Our target is the secreted effector protein pipB2 from Streptomyces lavendulae.

Target sequence: MELRAADPEAAHWPARRLEDGSPYGADLRGAVLDGADLVSAELHGTDARGARLRGARIMGASLLDTDLRGADLSGARLRENFFEVLLDDETRVAGLTGTVFGPARLEDPAGTHHALTGADLEDWLRSRGATASVIAPLGPRRP

Starting minibinder sequence: GNKPYKARMAVKTKKEIKSYVFRVGSLDDLEEVLKVLKEKGFNNLEGLEVEVLLEKPDKTPYKIKTKDFTVYLRIFKD

Predicted starting complex, target first:
Amino acid sequence: MELRAADPEAAHWPARRLEDGSPYGADLRGAVLDGADLVSAELHGTDARGARLRGARIMGASLLDTDLRGADLSGARLRENFFEVLLDDETRVAGLTGTVFGPARLEDPAGTHHALTGADLEDWLRSRGATASVIAPLGPRRP
Amino acid sequence: GNKPYKARMAVKTKKEIKSYVFRVGSLDDLEEVLKVLKEKGFNNLEGLEVEVLLEKPDKTPYKIKTKDFTVYLRIFKD
């Protein structure tokens, strides 16, 4: 796996460095991870802008705050992922399959972020060629 | 022992995400989850909402929200 050195500039969402100077998450910008086995991987906070994840196995991975703007997830396989990621119109998802829990965040060309919840996330994914489903929560837990 | 289930928990605040792994007594042992949260310094439970995302015989994912943090929790039999 080939990784690019991170730009030290702090990201606006999320911040790239914690207050103690340690990195928030991994820097995988532009990385080539086609076919990678990422099952149950801890990828929260990862900067994956422009990464290639074609056909990657992502079932059960933590994708909280993962930046997927410009990433290529074509044919990736998900299952029950916490999919609270950052997407843009350049993120490719053709052939992506499986199930996720939302919400995700979509950046438009003006740099404005929009929440994609439930059916909106499912529609966004499917309109771009994914066959993924967004799992609706069962509801509040009762004693 | 008497905690045969594994819990994987990610706690997201405004600044960061921290992850923890620990043992619990059942797929719905939220009492132990809240105890661990307090032990790790997440004491403000104002606005507590617990949401079950999926139920299977061997695993249950939860999302737990408070005013100050959100918990992404999976409890499962391993």

Every structure here is generated by a model, and every effect on binding is predicted from those structures rather than measured.

## Round 1: K12E and I17H

We begin with two substitutions in the binder, K12E and I17H, and predicted affinity decreases sharply. The comparison is always with the parent, the best design so far, which for now is the starting one.

In the parent, K12 on the first strand forms a salt bridge with the target's D65. I17, on the second strand, rests against the target's Y24, H44, L64 and D65. The variant cannot be placed reliably on the target, so we have no new contacts to inspect. A glutamate would face a like charge, and histidine is more polar than isoleucine and differently shaped. Either could be responsible, and we keep neither.

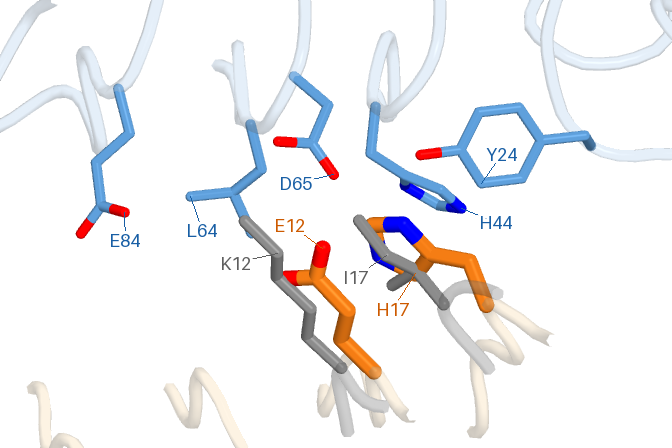
I17H and K12E near the target's Y24, H44, L64, D65 and E84, with old side chains in gray, new ones in orange and target residues in blue. Throughout, dashed lines are the polar contacts of just the one model drawn; the discussion ignores those that don't recur across predictions.

## Round 2: Y72G

Next comes Y72G, which makes a far poorer predicted binder. Y72 sits on the binder's fifth strand, lying against the target's L64, F82 and E84 and hydrogen bonding to E84. Glycine removes all of that, and the model finds no convincing bound arrangement. The ring probably supplies important packing, though glycine may also loosen the strand. The parent stays.

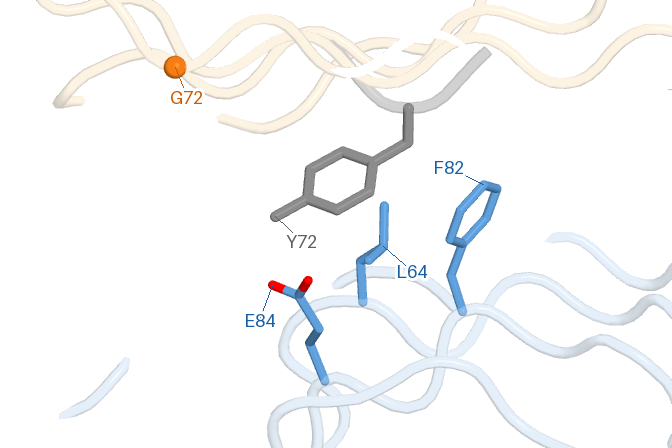
Y72G laid onto the parent's pose, beside the target's L64, F82 and E84.

## Round 3: Y72F and L73F

With Y72F and L73F together, predicted binding is reduced. F72 still covers the target's L64, F82 and E84, but it has no hydroxyl to bond with E84. Position 73 only grazes the target's F82, as either leucine or phenylalanine.

Elsewhere, the binder's S19 switches its hydrogen bond from the target's E42 to H44, while the binder's K12 and K56 gain contacts with the target's E84 and E80, respectively. It is tempting to blame the missing hydroxyl, but the extra bulk at 73 is also a candidate. Both substitutions are dropped.

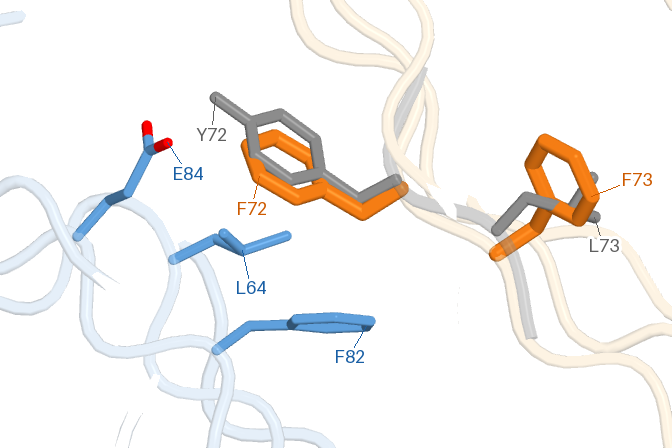
Y72F and L73F, shown with the target's L64, F82 and E84.

## Round 4: R8Y and K12H

Now take R8Y and K12H on the first strand. The predicted effect is strongly negative. In the parent, R8 pairs with the target's E42 and K12 with its D65, while the variant has no dependable pose. Tyrosine is neutral and histidine mostly so, which suggests that these target acids favor positive partners. We cannot say which substitution matters more, and the parent stands.

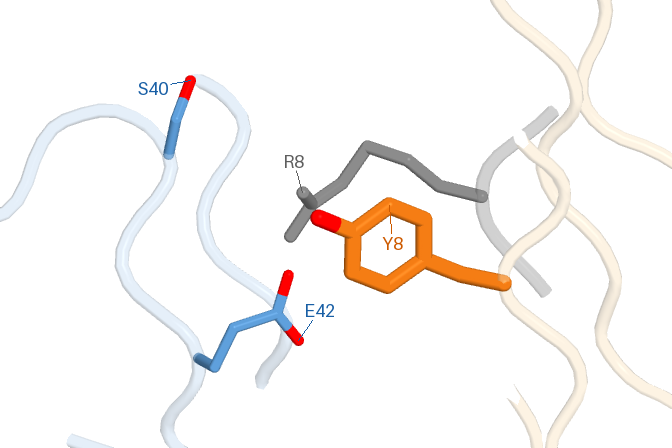
R8Y beside the target's S40 and E42.

## Round 5: Y72I

Y72I underperforms in silico. Where tyrosine lies against the target's L64, F82 and E84, isoleucine only brushes them, and the hydrogen bond is gone. The whole binder shifts. Its A10, L27 and D58 find new contacts, but its K12 loses the target's D65, L53 loses P137 and E55 loses L138.

So hydrophobicity alone seems insufficient at 72. Taken with the glycine result, this points to the reach and flat face of a ring. We keep tyrosine.

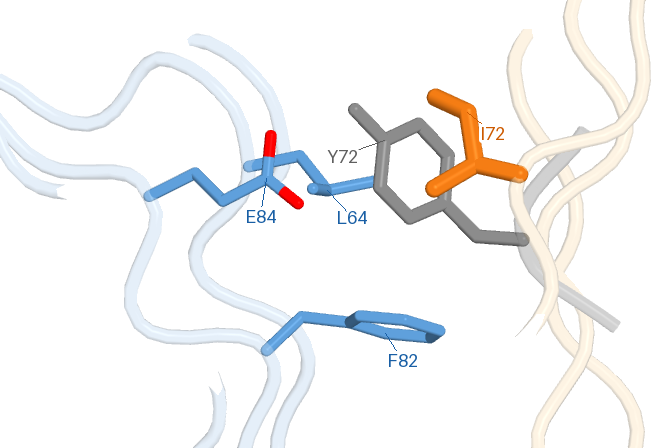
Y72I with the target's L64, F82 and E84.

## Round 6: E16D and K63R

Here we have E16D and K63R, and predicted affinity increases. Position 16, in a binder loop, makes only glancing contact with the target's L18 and Y24, before and after. On the fourth strand, R63 preserves the lysine's salt bridge with the target's E84 and adds a hydrogen bond to the backbone of its G102.

Arginine's broad guanidinium group can engage several acceptors at once, so that extra bond is a plausible explanation. But neither substitution is tested alone, and the credit belongs to the pair. Both go into the new parent.

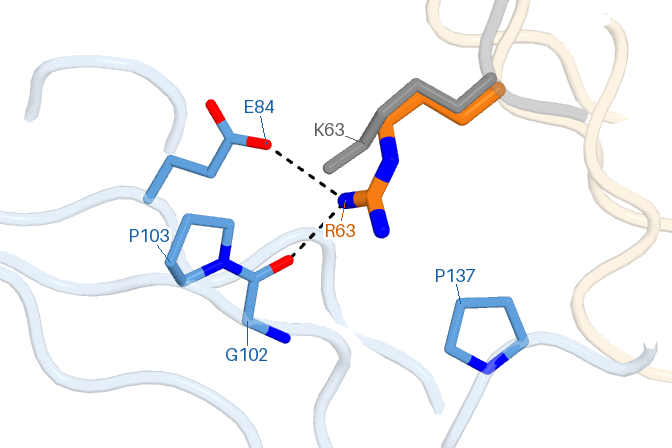
K63R among the target's E84, G102, P103 and P137.

## Round 7: L54Q

For L54Q, on the third strand, the predicted effect is negative. The parent's leucine nestles against the target's E80, F101 and I135. Glutamine makes only faint contact with these and with L138, and the binder's E51 also loses the target's P137. A polar amide is probably a poor match for the greasy surfaces of F101 and I135. Leucine stays.

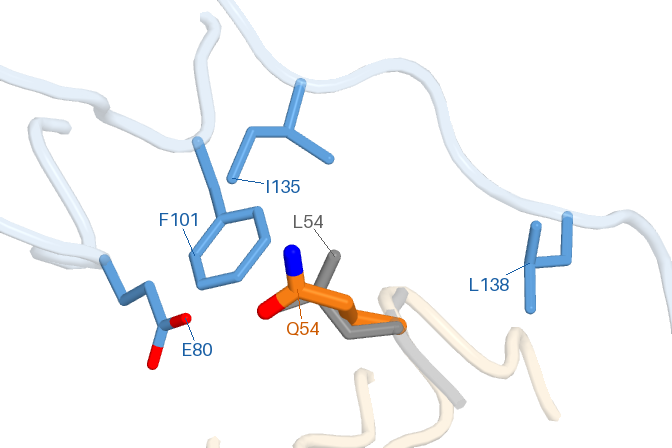
L54Q near the target's E80, F101, I135 and L138.

## Round 8: E51S

On the same strand, E51S gives a poorer predicted binder. E51 leans on the target's P137, whereas serine scarcely reaches P137 or G139. Remember that glutamate has a carbon stem as well as a charge. That stem may be what suits the proline ring, and serine is too short to replace it. The parent is retained.

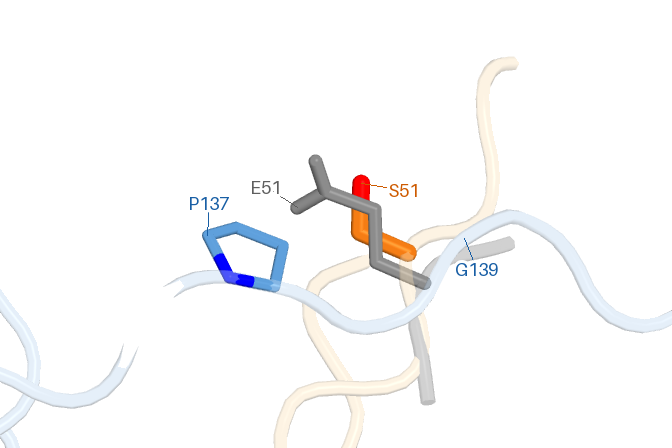
E51S beside the target's P137 and G139.

## Round 9: L54V

Back at position 54, we try L54V, and predicted affinity decreases. Valine keeps leucine's contacts with the target's F101 and I135 but no longer reaches E80. Put this beside the glutamine result, and the site appears to want both nonpolar character and enough length to span the patch. We carry on with leucine.

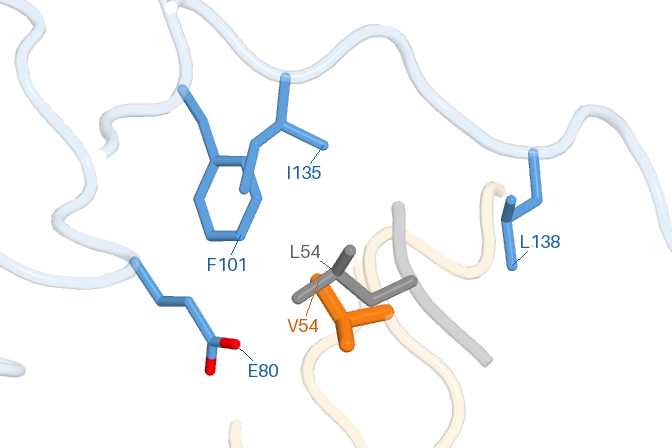
L54V with the target's E80, F101, I135 and L138.

## Round 10: L73F

This time L73F comes alone, and predicted binding is greatly reduced. Leucine's slight touch on the target's F82 gives way to no consistent target contact. The binder's K59 loses its salt bridge with the target's E80, while its K56 settles against E80 and its P61 against F82.

Those changes hardly explain so large a drop. Side chains alternate sides along a strand, and 72 and 74 face the target, so 73 may point into the binder, where a ring could disturb the fold. This also cautions against blaming round 3 on the hydroxyl, although the parent there was different. The substitution is discarded.

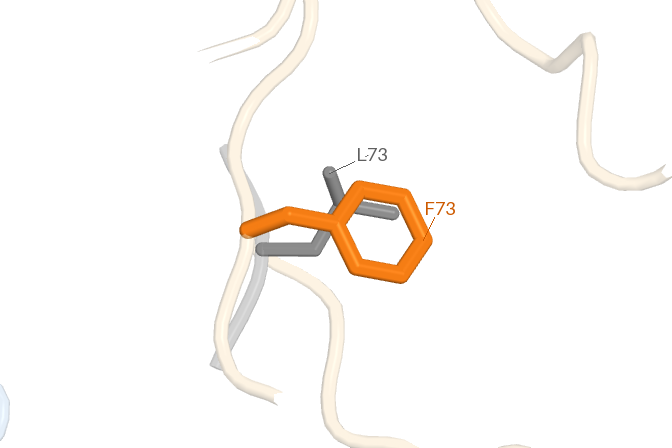
L73F, with no target residue close enough to be drawn.

## Round 11: E51H

With E51H, the design underperforms its parent in silico. Histidine contacts the target's P140 instead of P137, and the binder's L54 loses touch with the target's F101. Serine and histidine both give up close contact with P137, so that contact may be what matters at 51. Glutamate remains.

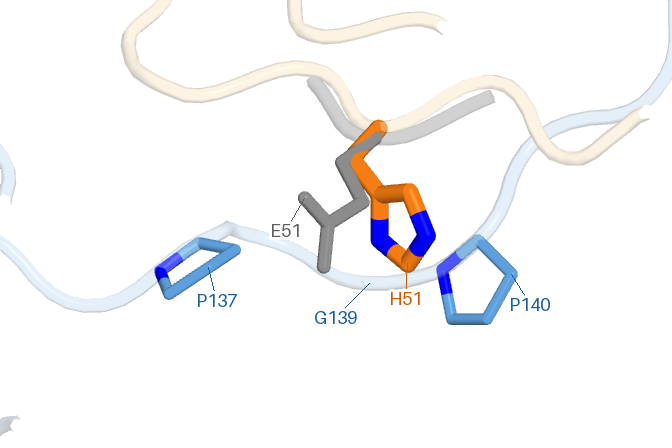
E51H near the target's P137, G139 and P140.

## Round 12: R8K and L53S

Pair R8K with L53S, and predicted affinity falls steeply. The parent's R8 has a salt bridge with the target's E42 and a hydrogen bond to the backbone of its S40. Lysine keeps the charge yet holds neither, merely skimming S40 and G60. Meanwhile L53 fits against the target's F82, F101 and P137, and serine only brushes I135 and A136.

The pose moves, with the binder's L54 sliding from the target's E80 and F101 to A136, P137 and L138, and the binder's E55 losing L138. Lost hydrophobic packing and lost arginine bonds are both credible causes. We take neither substitution forward.

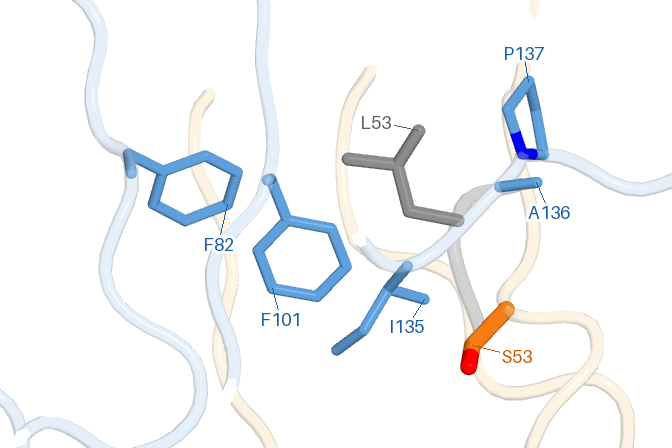
L53S with the target's F82, F101, I135, A136 and P137.

## Round 13: D28R and L73K

D28R with L73K yields a much poorer predicted binder. D28, in a binder loop, lies against the target's R141 and forms a salt bridge with it, while L73 has just its marginal contact with the target's F82. No trustworthy pose emerges for the variant. Arginine at 28 could repel R141, and lysine at 73 could put a charge inside the binder. We cannot separate the two, and the parent is kept.

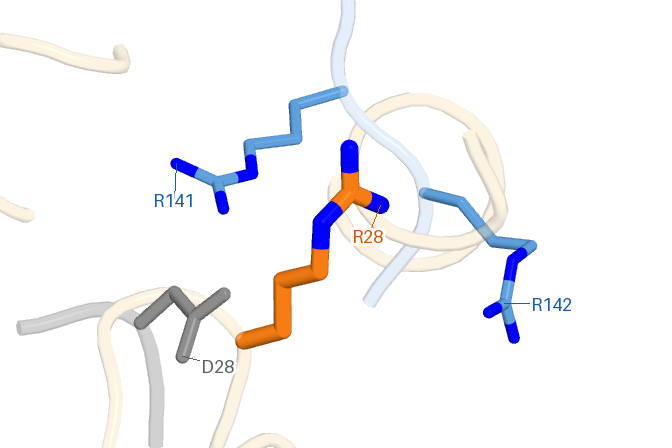
D28R laid onto the parent's pose, beside the target's R141 and R142.

## Round 14: D28N

What about D28N? Predicted binding is essentially unchanged. Asparagine gives up the salt bridge and packing with the target's R141 and finds no lasting replacement. The binder's L54 also loses the target's F101.

Apparently this salt bridge contributes little, perhaps because water competes for it. Its loss alone is therefore unlikely to explain the previous round. With nothing gained, we stay with aspartate.

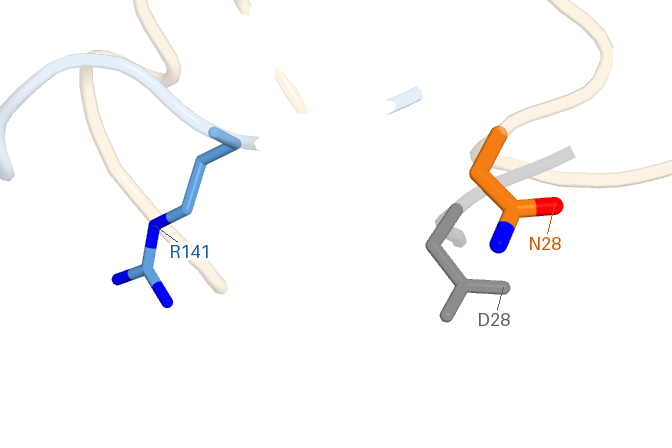
D28N beside the target's R141.

## Round 15: P61V

We turn to P61V, on the fourth strand, and predicted binding is improved. Proline contacts the target's F101, and valine keeps that contact while also reaching F82. Its branched, nonpolar side chain seems well matched to this aromatic pair. Valine also favors strands and restores the backbone NH that proline lacks, which may help the binder's sheet. This variant becomes the parent.

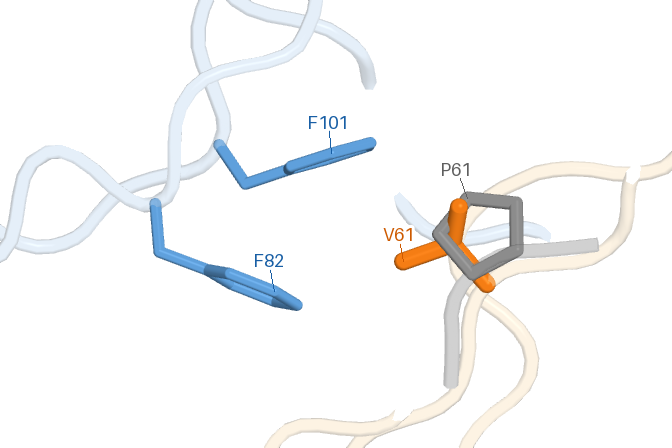
P61V with the target's F82 and F101.

## Round 16: L53Y and L73T

The combination of L53Y and L73T has a negative predicted effect. Y53 retains leucine's contacts with the target's F82, F101 and P137 and adds A136. T73 loses even leucine's light touch on F82.

The binder gains contacts through K12, I17 and L30. However, its R63 loses the hydrogen bond to the target's G102, V52 loses its packing against L138, and R74 comes away from F82. Tyrosine may crowd its neighbors, or threonine may support the fold less well. Neither is kept.

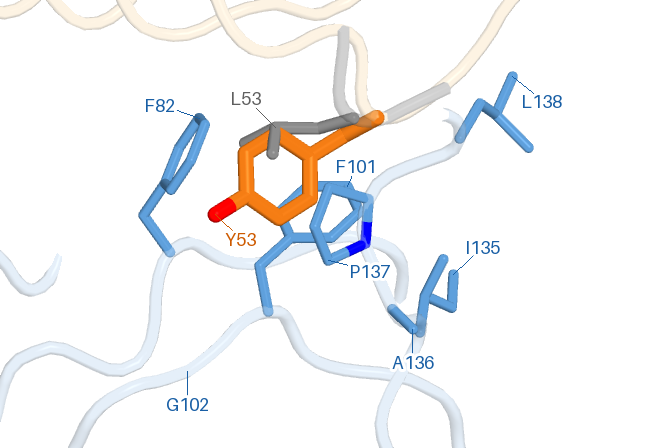
L53Y among the target's F82, F101, G102, I135, A136, P137 and L138.

## What this target wants

The best design comes from round 15. It carries E16D, P61V and K63R, and is a far better predicted binder than the starting design.

Final sequence: GNKPYKARMAVKTKKDIKSYVFRVGSLDDLEEVLKVLKEKGFNNLEGLEVEVLLEKPDKTVYRIKTKDFTVYLRIFKD

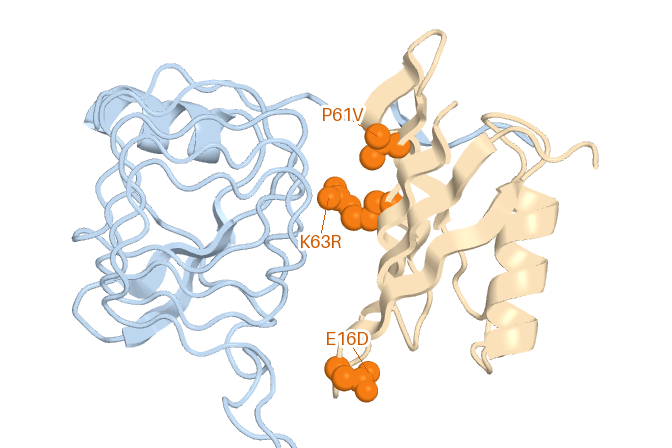
The whole final complex, with the target in pale blue, the binder in pale orange and side chains that differ from the start as orange spheres.

The predictions favor well-fitted hydrophobic side chains around the target's F82 and F101: leucine at binder positions 53 and 54, valine at 61, and tyrosine at 72, which also reaches the target's L64 and E84. Alongside, the binder's V50 and V52 bond backbone to backbone with the target's L138, G139 and R141, though neither position is varied here. Binder position 51 does best as glutamate, against the target's P137.

Around this center, the models favor positive side chains facing the target's acids: R8 at E42, K12 at D65, K56 and K59 at E80, and R63 at E84. The binder's I17 adds nonpolar contact at the target's H44 and L64. Support for 8, 12, 17, 53 and 63 comes from paired substitutions, and for 56 and 59 from contacts alone. The salt bridge from the binder's D28 looks dispensable.

The predictions argue against shorter or polar residues at 54, removing the ring at 72, and stripping the positive charges from the first strand. They also favor leaving L73 alone: it hardly meets the target, yet every variant that replaces it underperforms in silico.